Client: The target is a type II toxin-antitoxin system RelE/ParE family toxin from Rhodobacterales, possibly a single domain of it.

Target sequence: MKLHLKPRARADLLAIRAWGEDTWGPQRSREFLEGLIEAIERLLEFPHLGRARPAFFPGLRSIRYRGYVIFYIPEADRIEVIAVLHERRNQAALDFASRVEES

Starting nanobody, numbered sequentially: QVQLQESGGGLVQAGGSLRLSCTASGRTFIILVMGWFRQAPGKEREFVATVFWSIGLTDYADSVKGRFTISRDNAKNTVYLQMNSLKPEDTAVYYCAARLNPFFVSPGSPYYWGQGTQVTVSS

This is the structural model for those sequences.
Amino acid sequence: MKLHLKPRARADLLAIRAWGEDTWGPQRSREFLEGLIEAIERLLEFPHLGRARPAFFPGLRSIRYRGYVIFYIPEADRIEVIAVLHERRNQAALDFASRVEES
Amino acid sequence: QVQLQESGGGLVQAGGSLRLSCTASGRTFIILVMGWFRQAPGKEREFVATVFWSIGLTDYADSVKGRFTISRDNAKNTVYLQMNSLKPEDTAVYYCAARLNPFFVSPGSPYYWGQGTQVTVSS
Repeated sequence: MKLHLKPRARADLLAIRAWGEDTWGPQRSREFLEGLIEAIERLLEFPHLGRARPAFFPGLRSIRYRGYVIFYIPEADRIEVIAVLHERRNQAALDFASRVEES
Repeated sequence: QVQLQESGGGLVQAGGSLRLSCTASGRTFIILVMGWFRQAPGKEREFVATVFWSIGLTDYADSVKGRFTISRDNAKNTVYLQMNSLKPEDTAVYYCAARLNPFFVSPGSPYYWGQGTQVTVSS
């Protein structure tokens, strides 16, 4: 089973890194991103670990990591990471369908 | 355990190129991130570049952006550092580093380090 980051999920991670570099410095930001990616990788072992989120999009699930919510869809051969958002962001405003349709 | 073996260091003139390799052996299926740090004499070890093993996301120190490229070959358990436009300031011992996914090891897994390879850039 493999991880696939949708383009805007990859952009979310880069934005989190940039914000962390600006807020904590490069070393602390790298360490934070390592923990975040570690949490995402657990989904390869436990695809249904996250909470079901069907109100946002059918099949969508989420897990939390230190103030962030990782939205994903488990598929037969991969985990699709759709978004990585700060928990205080308006998640209902996000267009999950548009993100899922990206290649 | 994971063992890291660097190669590809050497002496090169300013403006030249070198390619470093680092091969991981042992329990390599648990690697989270691999990369390179360097240490010049009398200085602290500094970050150069990393790549996340599963997703290929890279990061670079500002001092090497645009000149160095990190890449991986998962089939060979190897990361590469292509170093172009080398400067005398790049002279250092380059250490391969890896952090393991702590799901399979003790929580708070430390970085594992290679023995280092010398890169010397002459003017």

Consultant: Every structure and binding outcome here is computed, and none is measured.

Client: What's the likely effect of F103R, in the binder's CDR3?

Consultant: Likely no real change in binding. The phenylalanine lies against target F46, whereas arginine forms a salt bridge with target E45. Trading an aromatic contact for a charge pair seems to come out even, so the starting design remains the incumbent.

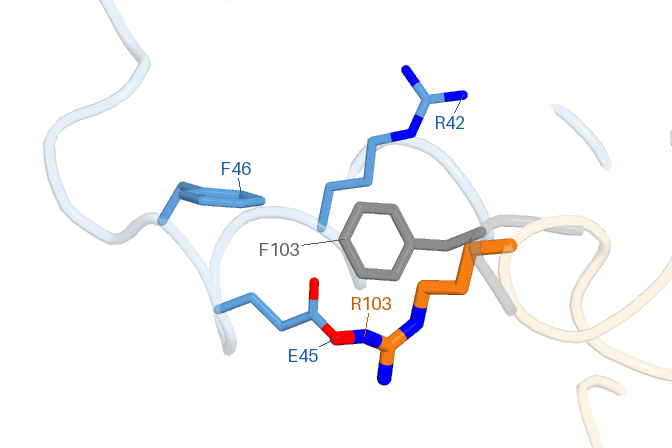
F103R near target R42, E45 and F46, with the old side chain gray, the new one orange and the target blue. The close-ups each come from a single predicted structure, whose polar contacts are dashed; some don't hold up in repeat predictions, and the text doesn't count them.

Client: Evaluate the effect of G56N, in CDR2, on affinity.

Consultant: Predicted affinity decreases. Glycine only grazes target R10, while asparagine makes a backbone hydrogen bond to it, so the contacts don't explain the loss. Perhaps the loop needs glycine's conformational freedom. G56 stays.

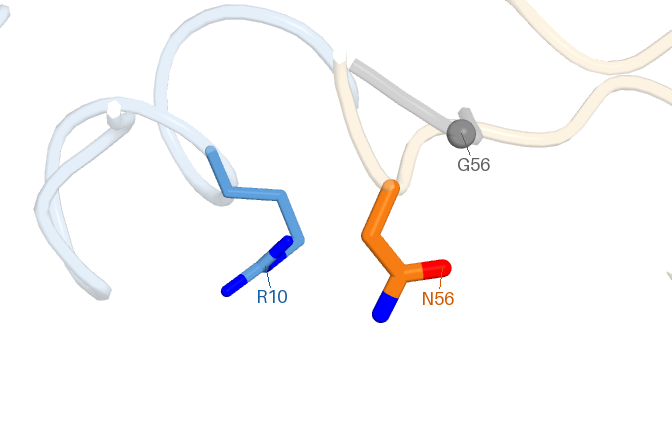
G56N beside target R10.

Client: Does L32F, in CDR1, strengthen binding?

Consultant: No, predicted binding stays about the same. Leucine rests on target I37 and E38, and the ring extends that to E34 and E41. Meanwhile, binder T58 loses its backbone hydrogen bond to target R17, which may offset the broader contact. The incumbent stands.

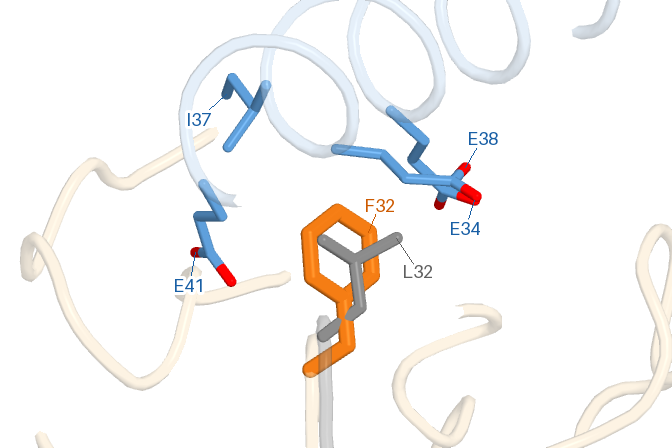
L32F with target E34, I37, E38 and E41.

Client: Say what L57I, in CDR2, does to the interaction.

Consultant: It tightens the modelled interaction. Leucine touches target L14, while isoleucine also reaches R10 and L13 on the same helix. Branching closer to the backbone may fit this largely nonpolar patch better at no extra size. The L57I design becomes the incumbent.

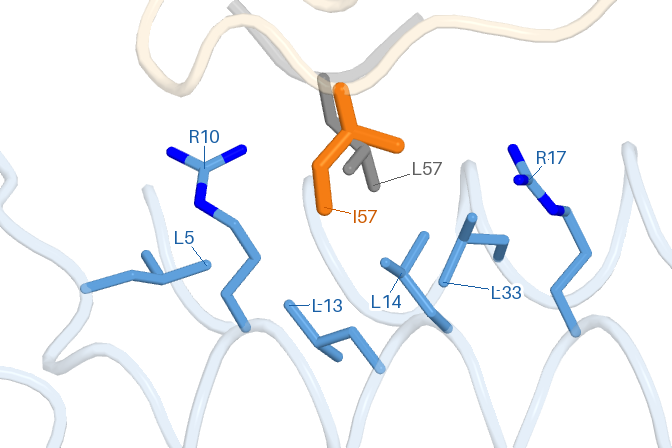
L57I among target R10, L13, L14 and their neighbors.

Client: Relative to the incumbent, would F103A be expected to raise or lower binding?

Consultant: Neither; it would likely leave binding unchanged. The ring now meets target R42, E45 and F46, and alanine holds none of them. Binder F104 picks up target E45, though binder N101 and P102 lose contacts. Together with F103R, this suggests the ring is dispensable, but the incumbent keeps it.

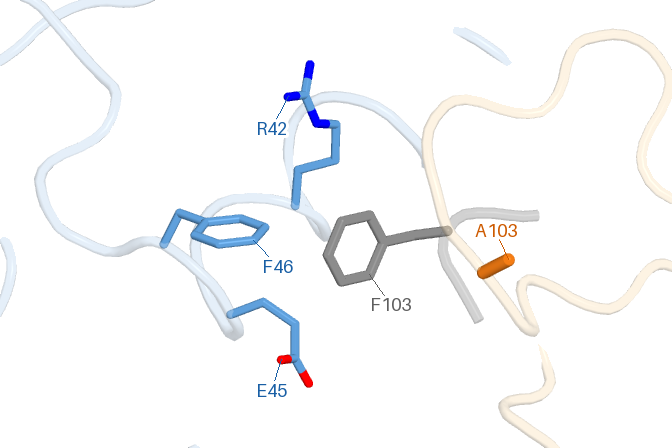
F103A near target R42, E45 and F46.

Client: What's the likely effect of I57W?

Consultant: Likely a large loss in binding. Tryptophan keeps target L13 and L14, and trades R10 for L33. The backbone hydrogen bonds from binder I55 to target R10 and from binder T58 to target R17 both disappear, suggesting that its bulk displaces CDR2. I57 stays.

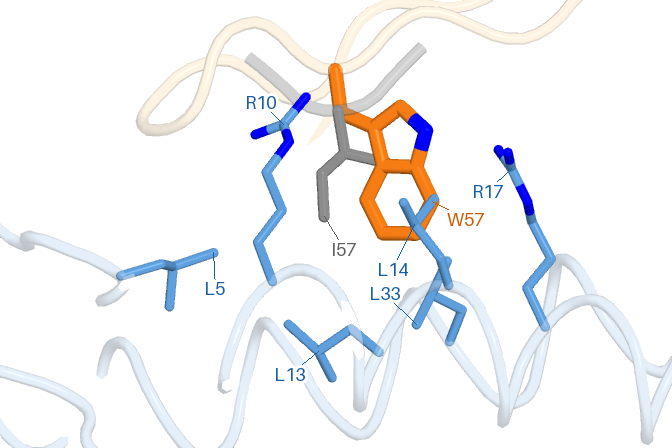
I57W among target R10, L13, L14, R17 and L33.

Client: Evaluate the effect of G56V on affinity.

Consultant: Computed affinity decreases. Valine makes a backbone hydrogen bond to target R10, which glycine only brushes, but binder I55 loses its own bond to that residue. Since polar and nonpolar replacements both fall short, the loop probably prefers no side chain here. The incumbent is unchanged.

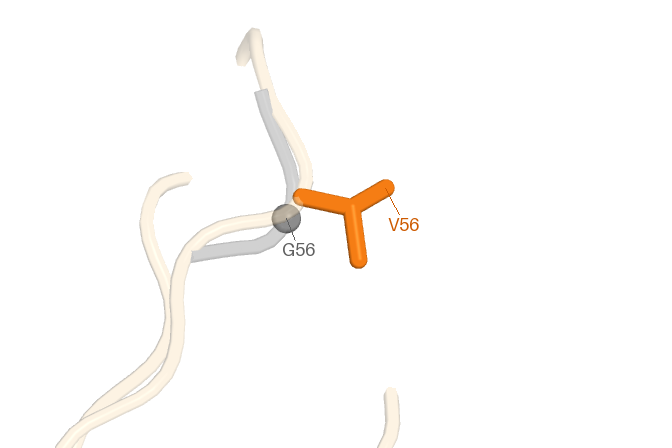
G56V, with no target residue close enough to be drawn.

Client: Does combining I55W in CDR2 with N101Y and F103I in CDR3 strengthen binding?

Consultant: No, predicted binding gets much weaker. W55 keeps isoleucine's contacts with target L3, L5, R10 and I37, adding L13 and I40. Y101 trades a hydrogen bond with target E41 for contact with R42, and I103 hardly reaches the target. Binder D59 also loses its salt bridge to target R17. Crowding is plausible, but no single change can be blamed, and none is kept.

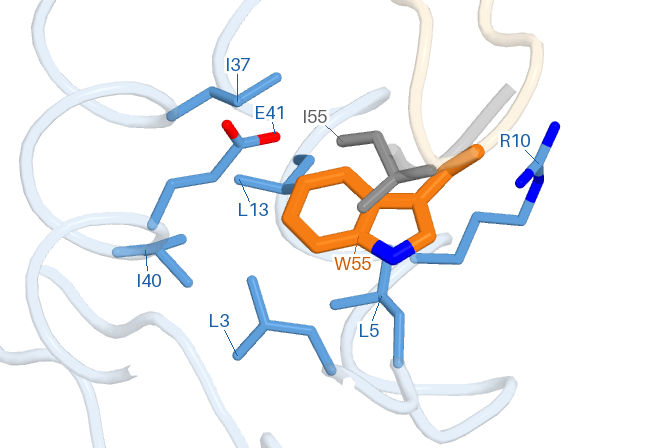
I55W among target L3, L5, R10, L13, I37 and I40.

Client: Say what Y111F, in CDR3, does to the interaction.

Consultant: It loosens the predicted interaction. Removing the hydroxyl removes a hydrogen bond to target E34, and the bare ring finds no lasting contact. Binder D59 also switches its salt bridge from target R17 to R30, so the cost may reflect a wider shift. Y111 stays.

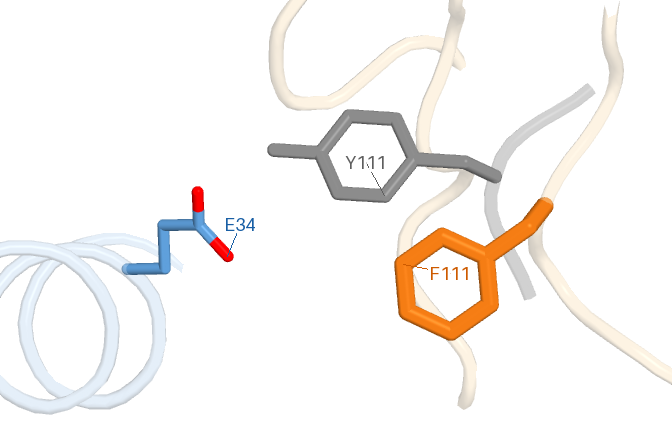
Y111F beside target E34.

Client: Would L32A be expected to raise or lower binding against the incumbent?

Consultant: Lower it sharply, most likely. Leucine covers target I37 and E38, but with alanine the prediction finds no reliable binding arrangement. A methyl group is presumably too small to cover that stretch of helix. The incumbent holds.

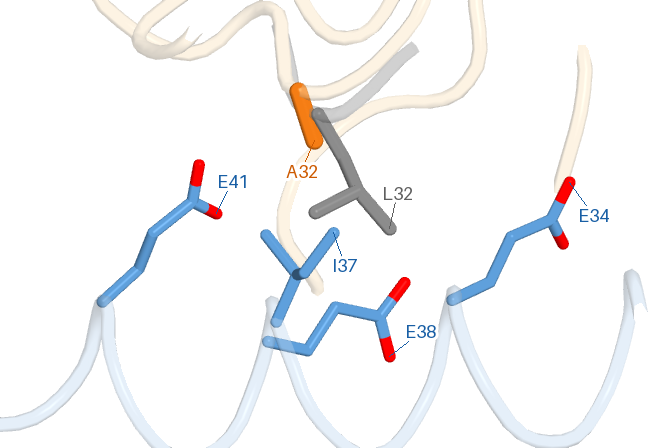
L32A near target E34, I37, E38 and E41.

Client: What's the likely effect of L32H?

Consultant: Likely a large loss in binding. Histidine retains target I37 and E38 and adds hydrogen bonds to E41 and the backbone of E34, so the contacts alone don't explain it. Since phenylalanine is tolerated, the trouble may be burying a polar ring against target I37. Leucine stays.

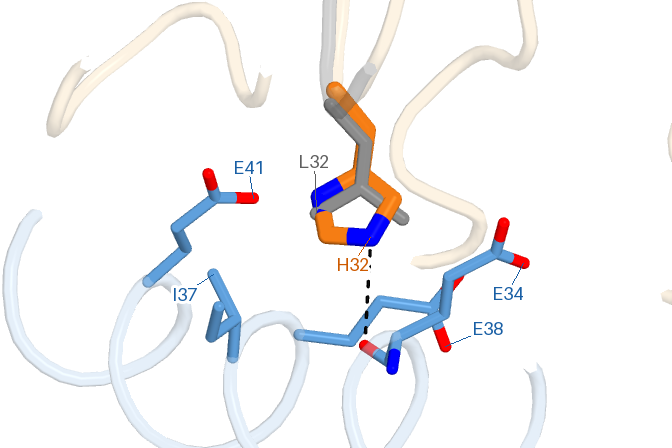
L32H with target E34, I37, E38 and E41.

Client: Evaluate the effect of P102K, in CDR3, on affinity.

Consultant: Predicted affinity increases. Lysine keeps proline's contact with target E38 and adds a backbone hydrogen bond to it, which proline, lacking an amide hydrogen, cannot donate. No salt bridge appears, so the benefit may lie in the backbone. Binder L32 gains contact with target E34, while binder Y111 loses its bond there. This is the new incumbent, carrying L57I and P102K.

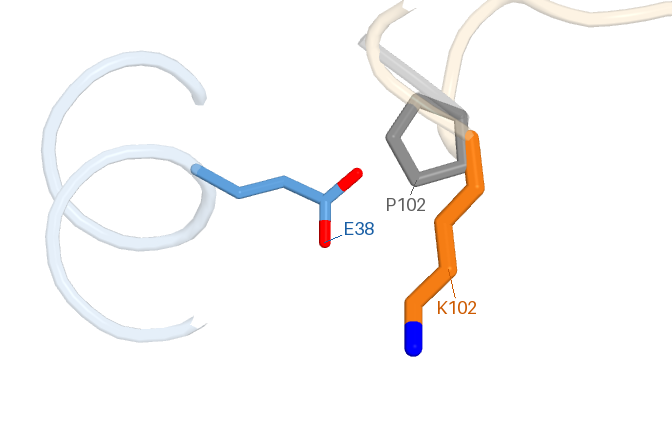
P102K beside target E38.

Client: Do L32I, S54T and L100Q, one in each CDR, together strengthen binding?

Consultant: No, modelled binding gets weaker. I32 keeps target E38 but lets go of E34 and I37. T54 preserves serine's hydrogen bond to target E41 and adds contact with L3, while Q100 gives up a marginal touch on E38. Uncovering target I37 is a reasonable suspect, but the changes aren't separated. All are dropped.

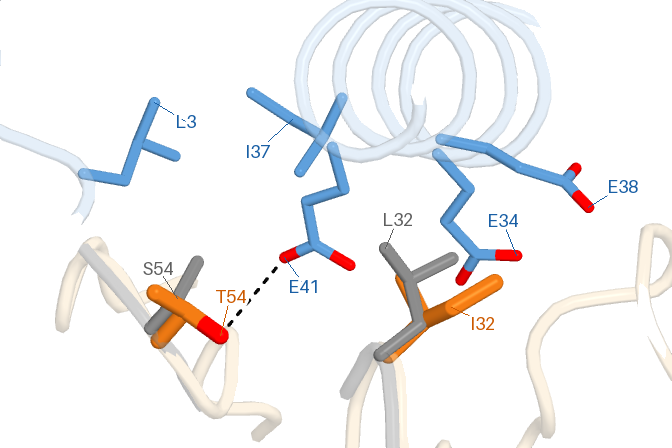
L32I and S54T with target L3, E34, I37, E38 and E41.

Client: Say what S54M, I55V and K102E together do to the interaction.

Consultant: They tighten it in the prediction. M54 exchanges serine's hydrogen bond to target E41 for side-chain packing against L3, E41 and L44. The smaller V55 releases target L3 but keeps L5, I37 and the backbone bond to R10. E102 only skims target E38, and binder Y111 regains its bond to target E34.

Methionine and valine may share this nonpolar surface better, though no change can be credited alone. Glutamate's presence also suggests that position 102 needs no positive charge. All three join I57 in the new incumbent.

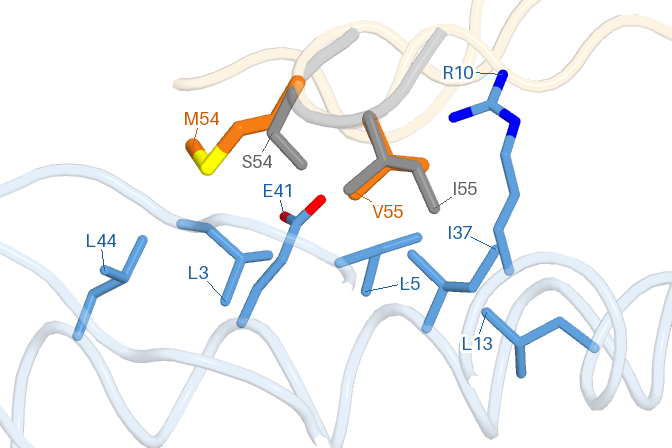
I55V and S54M with target L3, L5, R10, I37, E41 and L44.

Client: Relative to that incumbent, would L32W be expected to raise or lower binding?

Consultant: Lower it greatly, most likely. Leucine sits against target E34, I37 and E38, whereas tryptophan yields no dependable model of the complex. The space that accepts phenylalanine earlier may be too tight for a double ring. L32 stays.

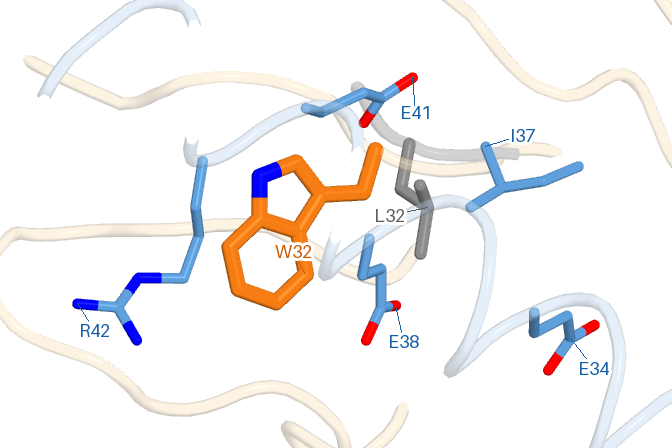
L32W near target E34, I37, E38, E41 and R42.

Client: What's the likely effect of V55F and I57Y with R99H in CDR3?

Consultant: Likely a large loss in binding, with no trustworthy placement of the binder. In the incumbent, V55 meets target L5 and I37, I57 meets target L13, and R99 forms a salt bridge with target E34. The rings could crowd CDR2, and histidine is shorter than arginine and mostly neutral. Their shares can't be separated, and none is carried forward.

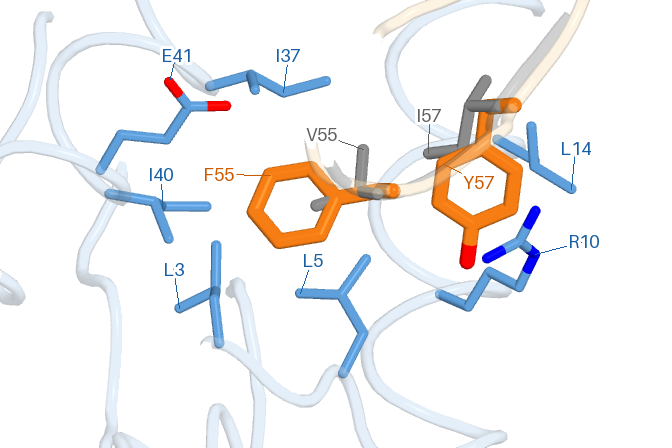
V55F and I57Y laid onto the earlier design's pose, near target L5, R10, L14 and I37.

Client: Evaluate the effect of R99S on affinity.

Consultant: Expected affinity falls steeply, and no convincing complex emerges. Serine has neither the reach nor the charge to replace arginine's salt bridge with target E34. As this change comes alone, it points to R99 as an anchor. The incumbent stands.

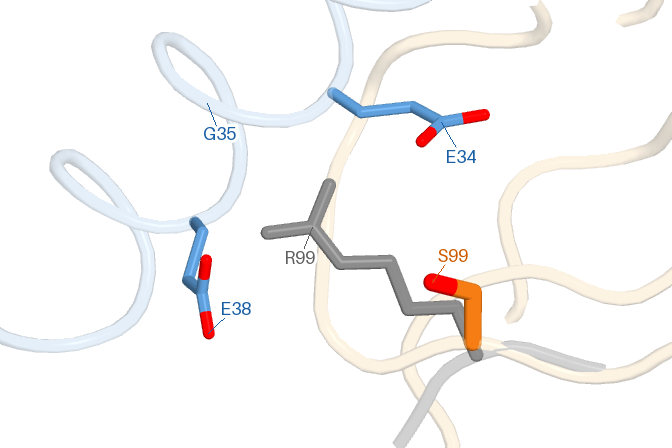
R99S laid onto the earlier design's pose, near target E34, G35 and E38.

Client: Does V55P strengthen binding?

Consultant: No, it is predicted to be far weaker, and the binder's position becomes uncertain. Valine nestles against target L5 and I37 while its backbone bonds to R10. Proline is similar in size, but its ring restricts the backbone and may distort the loop that makes those contacts. V55 stays.

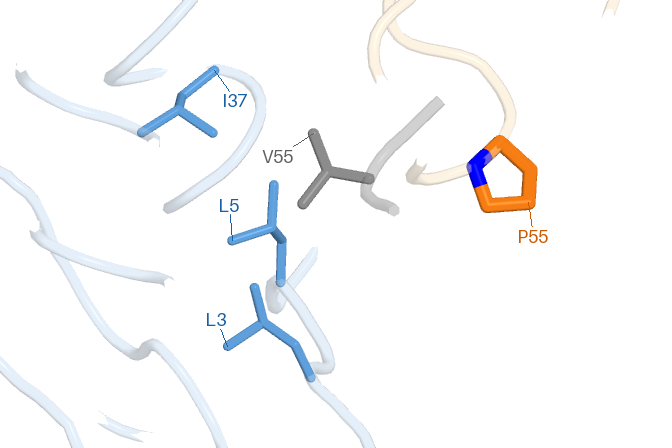
V55P laid onto the earlier design's pose, near target L3, L5 and I37.

Client: Say what N101K, in CDR3, does to the interaction.

Consultant: Nothing notable; the predicted interaction holds. Asparagine hydrogen-bonds to target E41, while lysine lies along it and forms a salt bridge. The cost of stripping water from the charges may cancel their attraction. The incumbent keeps N101.

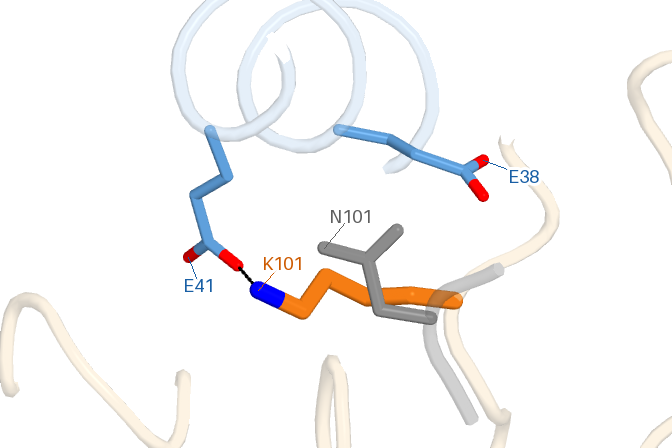
N101K near target E38 and E41.

Client: Which design is best overall?

Consultant: The incumbent, which differs from the start by S54M, I55V, L57I and P102E. Its predicted binding is far better than the starting design's, and its interface is modelled with confidence.

Final sequence: QVQLQESGGGLVQAGGSLRLSCTASGRTFIILVMGWFRQAPGKEREFVATVFWMVGITDYADSVKGRFTISRDNAKNTVYLQMNSLKPEDTAVYYCAARLNEFFVSPGSPYYWGQGTQVTVSS

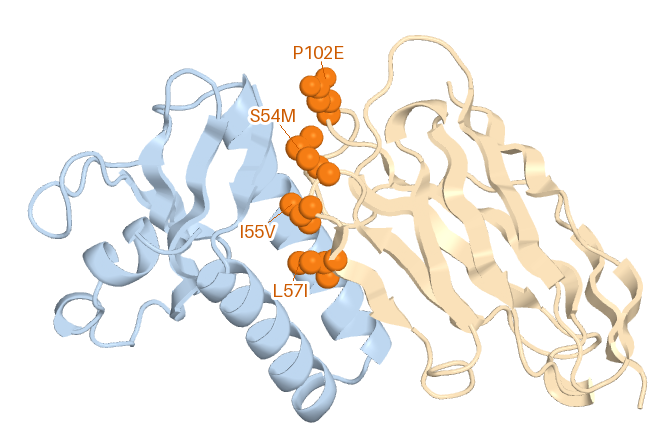
The whole final complex, with the target pale blue, the binder pale orange and the side chains that differ from the start as orange spheres.

Client: What does this target want from a binder?

Consultant: The predictions favor a CDR2 fitted closely to the nonpolar surface formed by target L3, L5, L13, L33, I37 and L44. In the best design, binder F52, M54, V55 and I57 cover it, G56 stays glycine, and the loop's backbone bonds to target R10 and R17. Binder D59 adds a salt bridge to target R17.

They also favor a medium-sized hydrophobic side chain at binder position 32, leucine or phenylalanine, over target I37 and E38. Target E34 is best served by arginine at binder position 99, supported by tyrosine at 111. Binder position 102 appears to do better without proline, while 101 and 103 are more forgiving, and new salt bridges there bring no predicted gain.

They disfavor tryptophan at binder positions 32 and 57, alanine or histidine at 32, proline at 55, replacing G56 and removing R99. Aromatic rings at 55 are suspect too, though they appear only alongside other changes. Extra contacts seem to help only when the side chain suits the space and its polarity.